# An antibody Fv against a bacterial PIN-family protein

The binder covered a largely helical surface, bordered by strands and loops, on a putative bacterial toxin of the PIN family. This surface mixed exposed aromatic side chains with polar and charged ones.

Target sequence: MYICYHLLMKIVIDTSVWISALITKDSKARELLRLVFQGKLYPQISEALFREYEDVMKRKKIQNLTPLNQLEQNELFEAYLFTCEWNEIYYMWRPNLKDENDNFVVELAVASGAEALITYNVKDFKNAELIFKHKIITPEDFIKEML

Starting Fv: VH: EVKLEESGGGLVQPGGSMKLSCAASGFNLFKALYDWVRQSPEKGLEWVAEIGNPDVPGAIHYAESVKGRFTVSRDDSKSSVYLQMNSLRAEDTGIYYCSGVQGLYWGQGTLVTVSA VL: QVVLTQSPGIMSASPGEKVTITCSASSSVRNIYWFQQKPGTSPKLWIYSTSRLASGVPARFRGSGSGTSYSLTISRMEAEDAATYYCQQRSSYPPTFGGGTKLEIK

Structure prediction before any mutation:
Amino acid sequence: MYICYHLLMKIVIDTSVWISALITKDSKARELLRLVFQGKLYPQISEALFREYEDVMKRKKIQNLTPLNQLEQNELFEAYLFTCEWNEIYYMWRPNLKDENDNFVVELAVASGAEALITYNVKDFKNAELIFKHKIITPEDFIKEML
Amino acid sequence: EVKLEESGGGLVQPGGSMKLSCAASGFNLFKALYDWVRQSPEKGLEWVAEIGNPDVPGAIHYAESVKGRFTVSRDDSKSSVYLQMNSLRAEDTGIYYCSGVQGLYWGQGTLVTVSA
Amino acid sequence: QVVLTQSPGIMSASPGEKVTITCSASSSVRNIYWFQQKPGTSPKLWIYSTSRLASGVPARFRGSGSGTSYSLTISRMEAEDAATYYCQQRSSYPPTFGGGTKLEIK
Repeated sequence: MYICYHLLMKIVIDTSVWISALITKDSKARELLRLVFQGKLYPQISEALFREYEDVMKRKKIQNLTPLNQLEQNELFEAYLFTCEWNEIYYMWRPNLKDENDNFVVELAVASGAEALITYNVKDFKNAELIFKHKIITPEDFIKEML
Repeated sequence: EVKLEESGGGLVQPGGSMKLSCAASGFNLFKALYDWVRQSPEKGLEWVAEIGNPDVPGAIHYAESVKGRFTVSRDDSKSSVYLQMNSLRAEDTGIYYCSGVQGLYWGQGTLVTVSA
Repeated sequence: QVVLTQSPGIMSASPGEKVTITCSASSSVRNIYWFQQKPGTSPKLWIYSTSRLASGVPARFRGSGSGTSYSLTISRMEAEDAATYYCQQRSSYPPTFGGGTKLEIK
């Protein structure tokens, strides 16, 4: 829709949503990716999140569940990465959050200026309210409330 | 593999009309944002028009140089994007490319020559 | 309205030489995208989000910059790198391209 990136809402899509988009064809996660490819949303990414996406996509459980063949997965992933704004996170300063695997996603959301962190694991991010003051929200609620 | 193939270019007189087509094939990006970009020796690469989701108001935009003369459209049932060009001028001469996902995918281009 | 000025317009480089191509924006932009084009072919995405290499791009290429000043660097020129390079911005409507830098091999 729009080429002007400064007018787009910045979002972070966590790995749980990415996985859902790979597995379920008519999911709200997949609808979210369509909105990205239509130029309506500006997804944010870091090296840490990119590597987590790669790791999860290689897992046998995910490969057994997705209806996409390997070529389709690679094309979808490459296209998504191209739509993202890449962020360099120089500091990994953290309050000592007990779920270490989720810290880099919150740090990205803060550092990028994202207006929403979109996840199916909202409960896991409760302590993120200390440093991230915007919505932590499911794909379903994001589409309903913020579009 | 995503492929874009333009067609419809050729020689046309000033004031004439021409319709370009772009056939898209491949995975799931058919509803993506598409652009027409033209290239000439004098102006280099120049964005011409874009078309996004046709179900949303404001999905279509034009460069000022072509507004009112060019119309972009899409037919998702045929995986195709079109550029209707009217009131053509010499300065519209160039290679016209169809681009998907803002330049991730490009077609081979089709040459449009506007000359008396 | 954002005018991208590329410098130089044309240059030659010997094999192994370091090459730097610049892209200057008339106002601040968030990111610059680079495209490579060889005669008779369409442009190819080369560098996106200022510094990320597209798939298949050799590691000798580097993109950098911020604000109004961006560059594409080749650490060691190779014959296959001879092409025209275009920068693009998408931070402000309408999207615009630079005028191109034609890079030739000596």

Every structure and outcome here reflects a model's prediction of the interface, and none was measured at the bench. Residues are numbered sequentially along each chain rather than by an antibody convention. Each variant was built from, and compared with, the best design so far, called the working design.

## The target's N-terminus and the region around F37

The first variant combined heavy-chain L33F and P57K. L33, in CDR-H1, lay against target M1 and shared a backbone hydrogen bond with target F37, while P57, in CDR-H2, had no consistent partner. The predicted effect was neutral, and neither substitution was kept. F33 rested on target Q38 instead, and K57 found no partner. Contacts were both gained and lost elsewhere, suggesting that the interface had rearranged without net benefit.

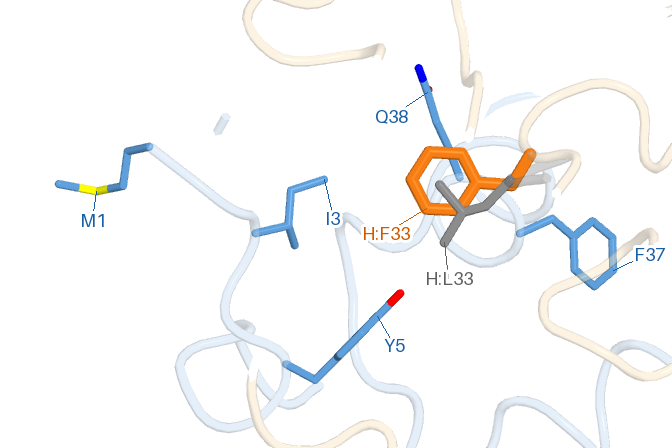
Heavy-chain L33F near target M1, F37 and Q38, with the old side chain in gray, the new one in orange and target residues in blue. Each close-up shows one of several predicted models, with close polar atoms joined by dashes; the text follows the consensus of the predictions, so the two can differ.

Next came light-chain Y93F in CDR-L3, where the tyrosine only grazed target C4. This substitution was predicted to boost binding and entered the working design. F93 settled against target M1. Phenylalanine is tyrosine without the hydroxyl, so the less polar ring probably fitted more easily among the target's hydrophobic N-terminal residues.

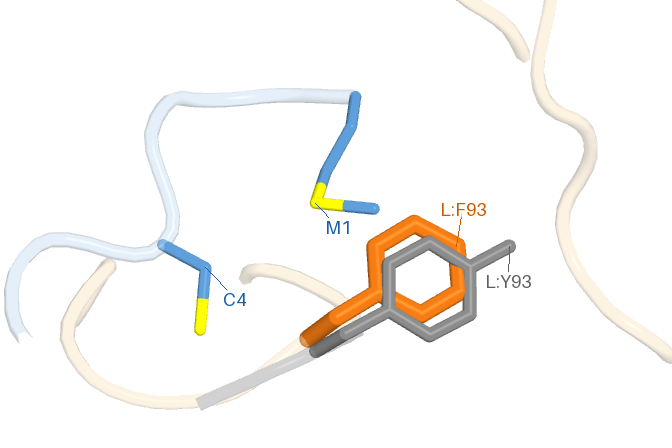
Light-chain Y93F with target M1 and C4.

Heavy-chain K31D and A32I altered adjacent CDR-H1 residues, which had brushed target Q38 and F37, respectively. The pair was superior by the score, and both were carried forward. D31 formed a backbone-mediated hydrogen bond with target Q38, while I32 made only light contact with F37 and Q38. Nearby, heavy-chain L29 gained target L68, and heavy-chain F30 gained target R30 and L33. The benefit may have come from reseating the whole loop, but it could not be assigned to either substitution.

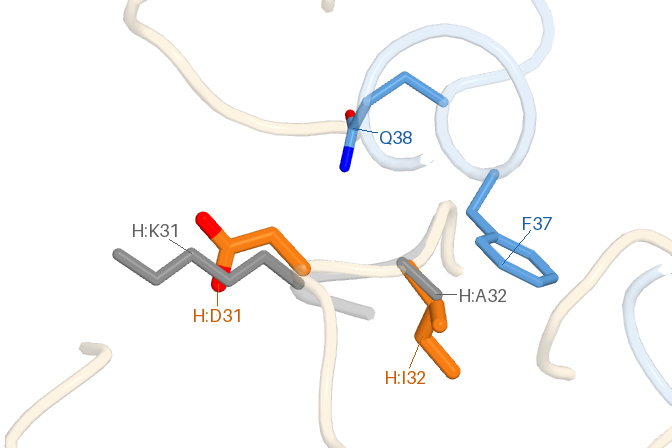
Heavy-chain K31D and A32I with target F37 and Q38.

## Polar positions in the loops

Heavy-chain N28L was paired with heavy-chain Q102R. N28, in CDR-H1, had no regular contact, whereas Q102, in CDR-H3, hydrogen-bonded to target Y5. Predicted binding held level, and the working design stayed as it was. L28 remained unengaged, and R102 leaned against Y5 without the hydrogen bond, a contact that may have offset the loss.

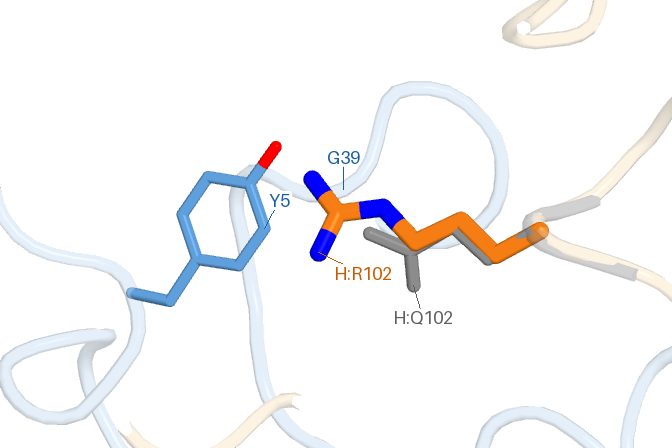
Heavy-chain Q102R with target Y5 and G39.

Another variant joined heavy-chain G58D to light-chain S92R. G58, in CDR-H2, made a backbone hydrogen bond with target K40, and S92, in CDR-L3, had no lasting contact. The score hardly moved, so both substitutions were dropped. D58 preserved the backbone bond but formed no salt bridge with the lysine, and R92 reached nothing consistently. The added charges apparently went unused.

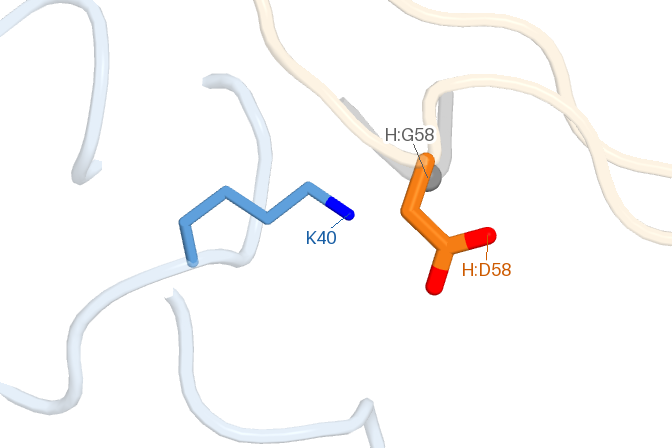
Heavy-chain G58D with target K40.

## The surface around F82 and its flanks

Light-chain Y48R was tested with light-chain S92M. Y48, a framework residue, lay against target F82 and W86, while S92 was unengaged. The predicted effect was negative, and the pair was discarded. R48 formed a salt bridge with target E78 and contacted L81 and F82, but lost W86. Since M92 had no stable partner, the likelier cause was removal of the tyrosine ring from between two aromatic neighbors, which the new charge pair apparently could not repay.

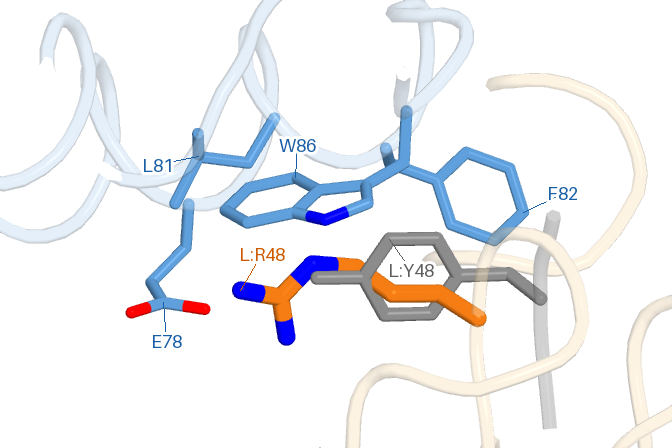
Light-chain Y48R with target E78, L81, F82 and W86.

Heavy-chain I32A and light-chain F93Y restored two starting residues. I32 had been skimming target F37 and Q38, and F93 by then lay against target Y2. This variant was inferior by the score, so I32 and F93 stayed. A32 grazed only F37, and Y93 shifted to target I3. Heavy-chain D31 lost its bond to target Q38, and heavy-chain L29 and F30 lost target L68 and L33, respectively. This suggested that D31 alone could not hold the loop's arrangement, although the two reversions were not separated.

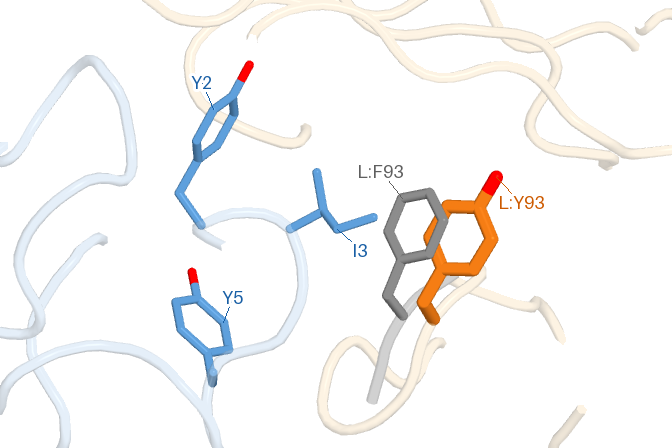
Light-chain F93Y with target Y2, I3 and Y5.

Heavy-chain F27R and L104S replaced two hydrophobic residues. F27, in CDR-H1, rested along target E72 and E75, and L104, in CDR-H3, covered target A79 and F82. Together they were predicted to diminish binding sharply, and neither was retained. R27 made a salt bridge with E72, but S104 no longer reached A79. Heavy-chain V101 and light-chain Y33 both lost target F82, and heavy-chain Q102 lost its bond to target Y5. The small polar serine may have loosened the cluster around F82, though losing the F27 ring could also have contributed.

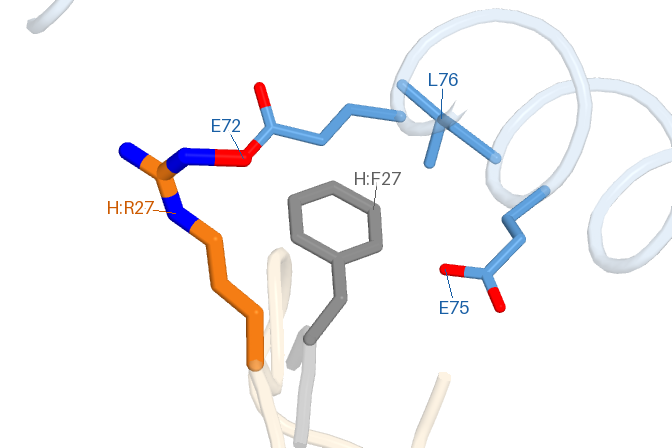
Heavy-chain F27R with target E72, E75 and L76.

Heavy-chain V101L enlarged a CDR-H3 residue that contacted target F37 and F82. The change was neutral by the score and was not adopted. L101 met the same two rings, suggesting that this hydrophobic site had room for an extra carbon but little to gain from it.

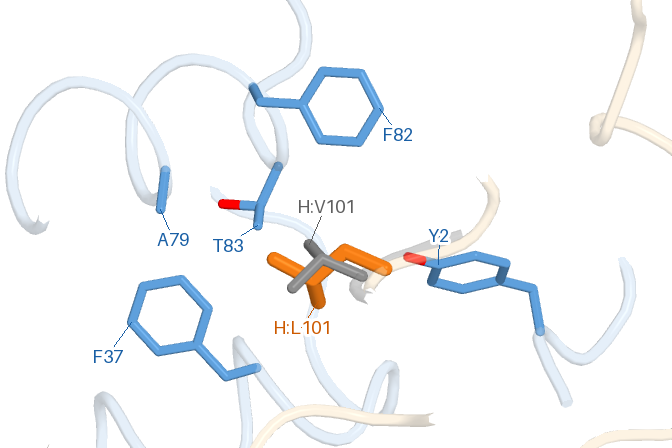
Heavy-chain V101L with target Y2, F37, A79, F82 and T83.

Light-chain Y48L came with light-chain P95R. Y48 contacted target F82 and W86, while P95, in CDR-L3, had no persistent partner in the working design. The predicted effect was strongly negative, and the variant was set aside. The model could not place the binder reliably, so no new contacts could be read. Losing the tyrosine may again have mattered, but proline restricts backbone shape, and replacing it could also have disturbed CDR-L3.

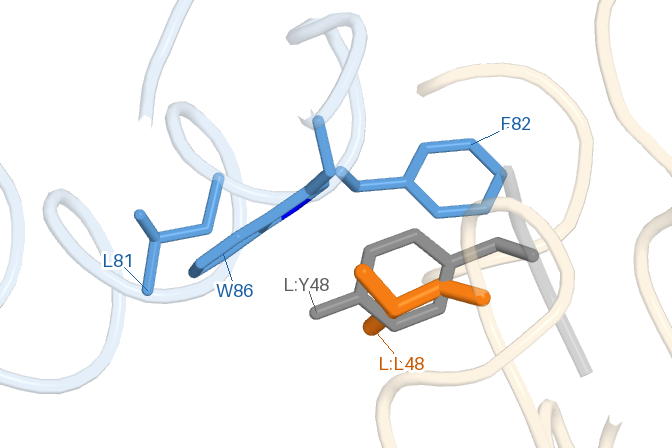
Light-chain Y48L with target L81, F82 and W86.

Light-chain R90N shortened a CDR-L3 side chain that lay against target F82. Predicted binding was essentially unchanged, and R90 remained. N90 merely brushed target Y5, while heavy-chain E50 gained contact with that tyrosine. Either the arginine contributed little, or the new contact compensated for it.

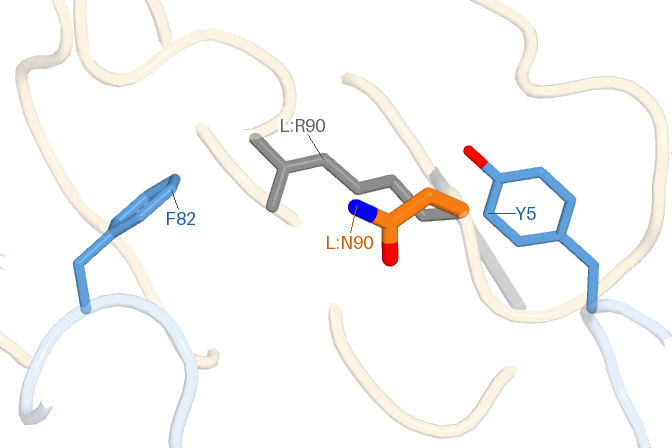
Light-chain R90N with target Y5 and F82.

## The heavy-chain loops near K40, Y5 and Q38

Heavy-chain V56W introduced a large ring where the CDR-H2 valine had contacted target K40. It scored on a par with the working design and was not kept. W56 lay against target L35 instead, apparently trading one contact for another of similar value.

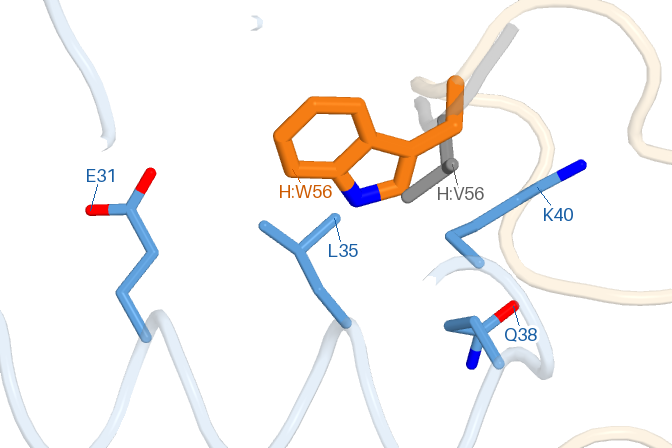
Heavy-chain V56W with target E31, L35, Q38 and K40.

Heavy-chain Q102R was then tried alone, replacing the glutamine that bonded to target Y5. Again the predicted effect was neutral, and Q102 stayed. This time R102 only skimmed target H6 and F82. Both variants carrying this arginine lost the hydrogen bond without a net penalty, so the bond seemed dispensable.

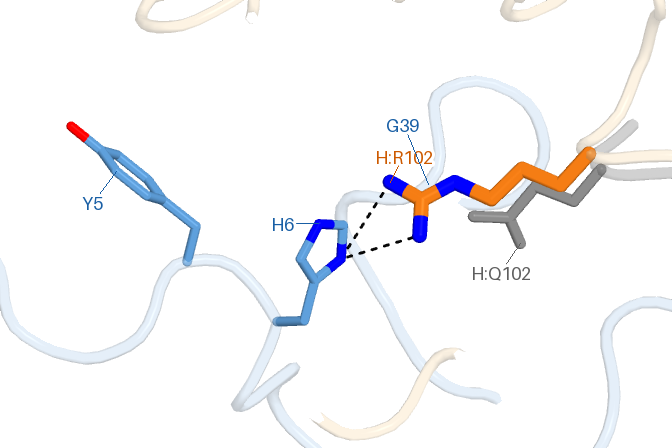
Heavy-chain Q102R with target Y5, H6 and G39.

Heavy-chain D31L and G58K changed residues that made backbone hydrogen bonds with target Q38 and K40, respectively. The pair left predicted binding about where it was and was not carried forward. Both bonds disappeared, with L31 just reaching Q38 and K58 glancing off target M1 and K40. Neither bond appeared essential, which cautioned against crediting the earlier CDR-H1 gain to aspartate alone.

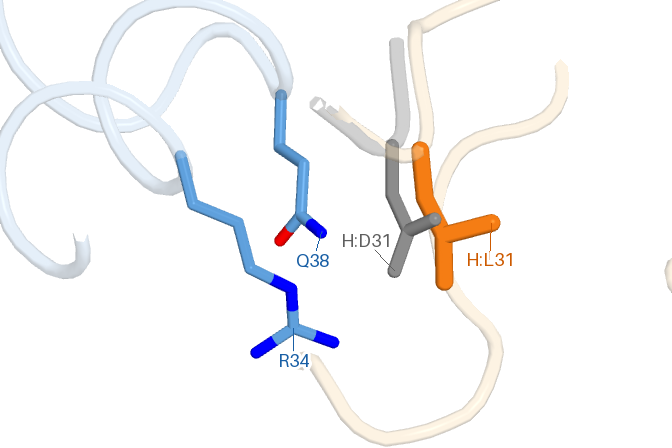
Heavy-chain D31L with target R34 and Q38.

## The assembled interface

The best design overall carried heavy-chain K31D and A32I with light-chain Y93F. It was far superior to the start by the score, and its interface was predicted with confidence.

Final Fv: VH: EVKLEESGGGLVQPGGSMKLSCAASGFNLFDILYDWVRQSPEKGLEWVAEIGNPDVPGAIHYAESVKGRFTVSRDDSKSSVYLQMNSLRAEDTGIYYCSGVQGLYWGQGTLVTVSA VL: QVVLTQSPGIMSASPGEKVTITCSASSSVRNIYWFQQKPGTSPKLWIYSTSRLASGVPARFRGSGSGTSYSLTISRMEAEDAATYYCQQRSSFPPTFGGGTKLEIK

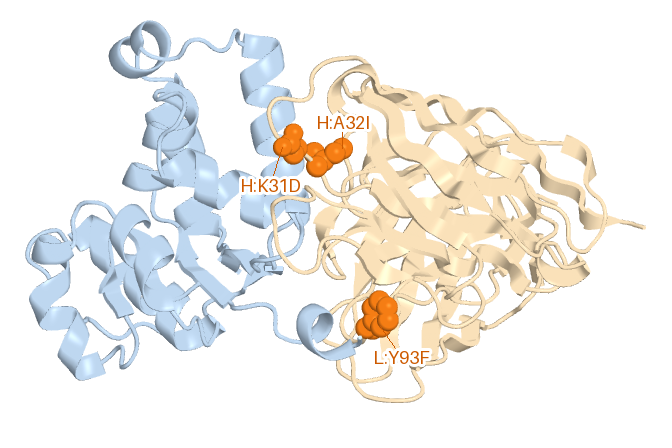
The final complex, with the target in pale blue, the binder in pale orange and side chains that differ from the start as orange spheres.

The predictions favored hydrophobic and aromatic cover around target F82. Heavy-chain V101 and L104 and light-chain Y33, L45 and Y48 gathered there, with Y48 also reaching target W86. Position 101 accepted valine or leucine, while both variants lacking Y48 fared worse, though each carried a second substitution. At the edge of this patch, light-chain R52 paired with target E47, a salt bridge that no variant tested.

CDR-H1 supplied another hydrophobic patch, with heavy-chain F27 along target E72 and E75, L29 against target L68 and L76, and F30 against target L33, F37 and their neighbors. The model preferred the loop containing D31 and I32, although position 31 also tolerated leucine. At light-chain position 93, beside the target's N-terminus, it favored phenylalanine over tyrosine.

Heavy-chain positions 56, 58 and 102 and light-chain position 90 tolerated the replacements tried but offered no predicted gain. The predictions argued against trading aromatic or aliphatic contacts for polar ones, even when a salt bridge resulted, and suggested caution with light-chain P95.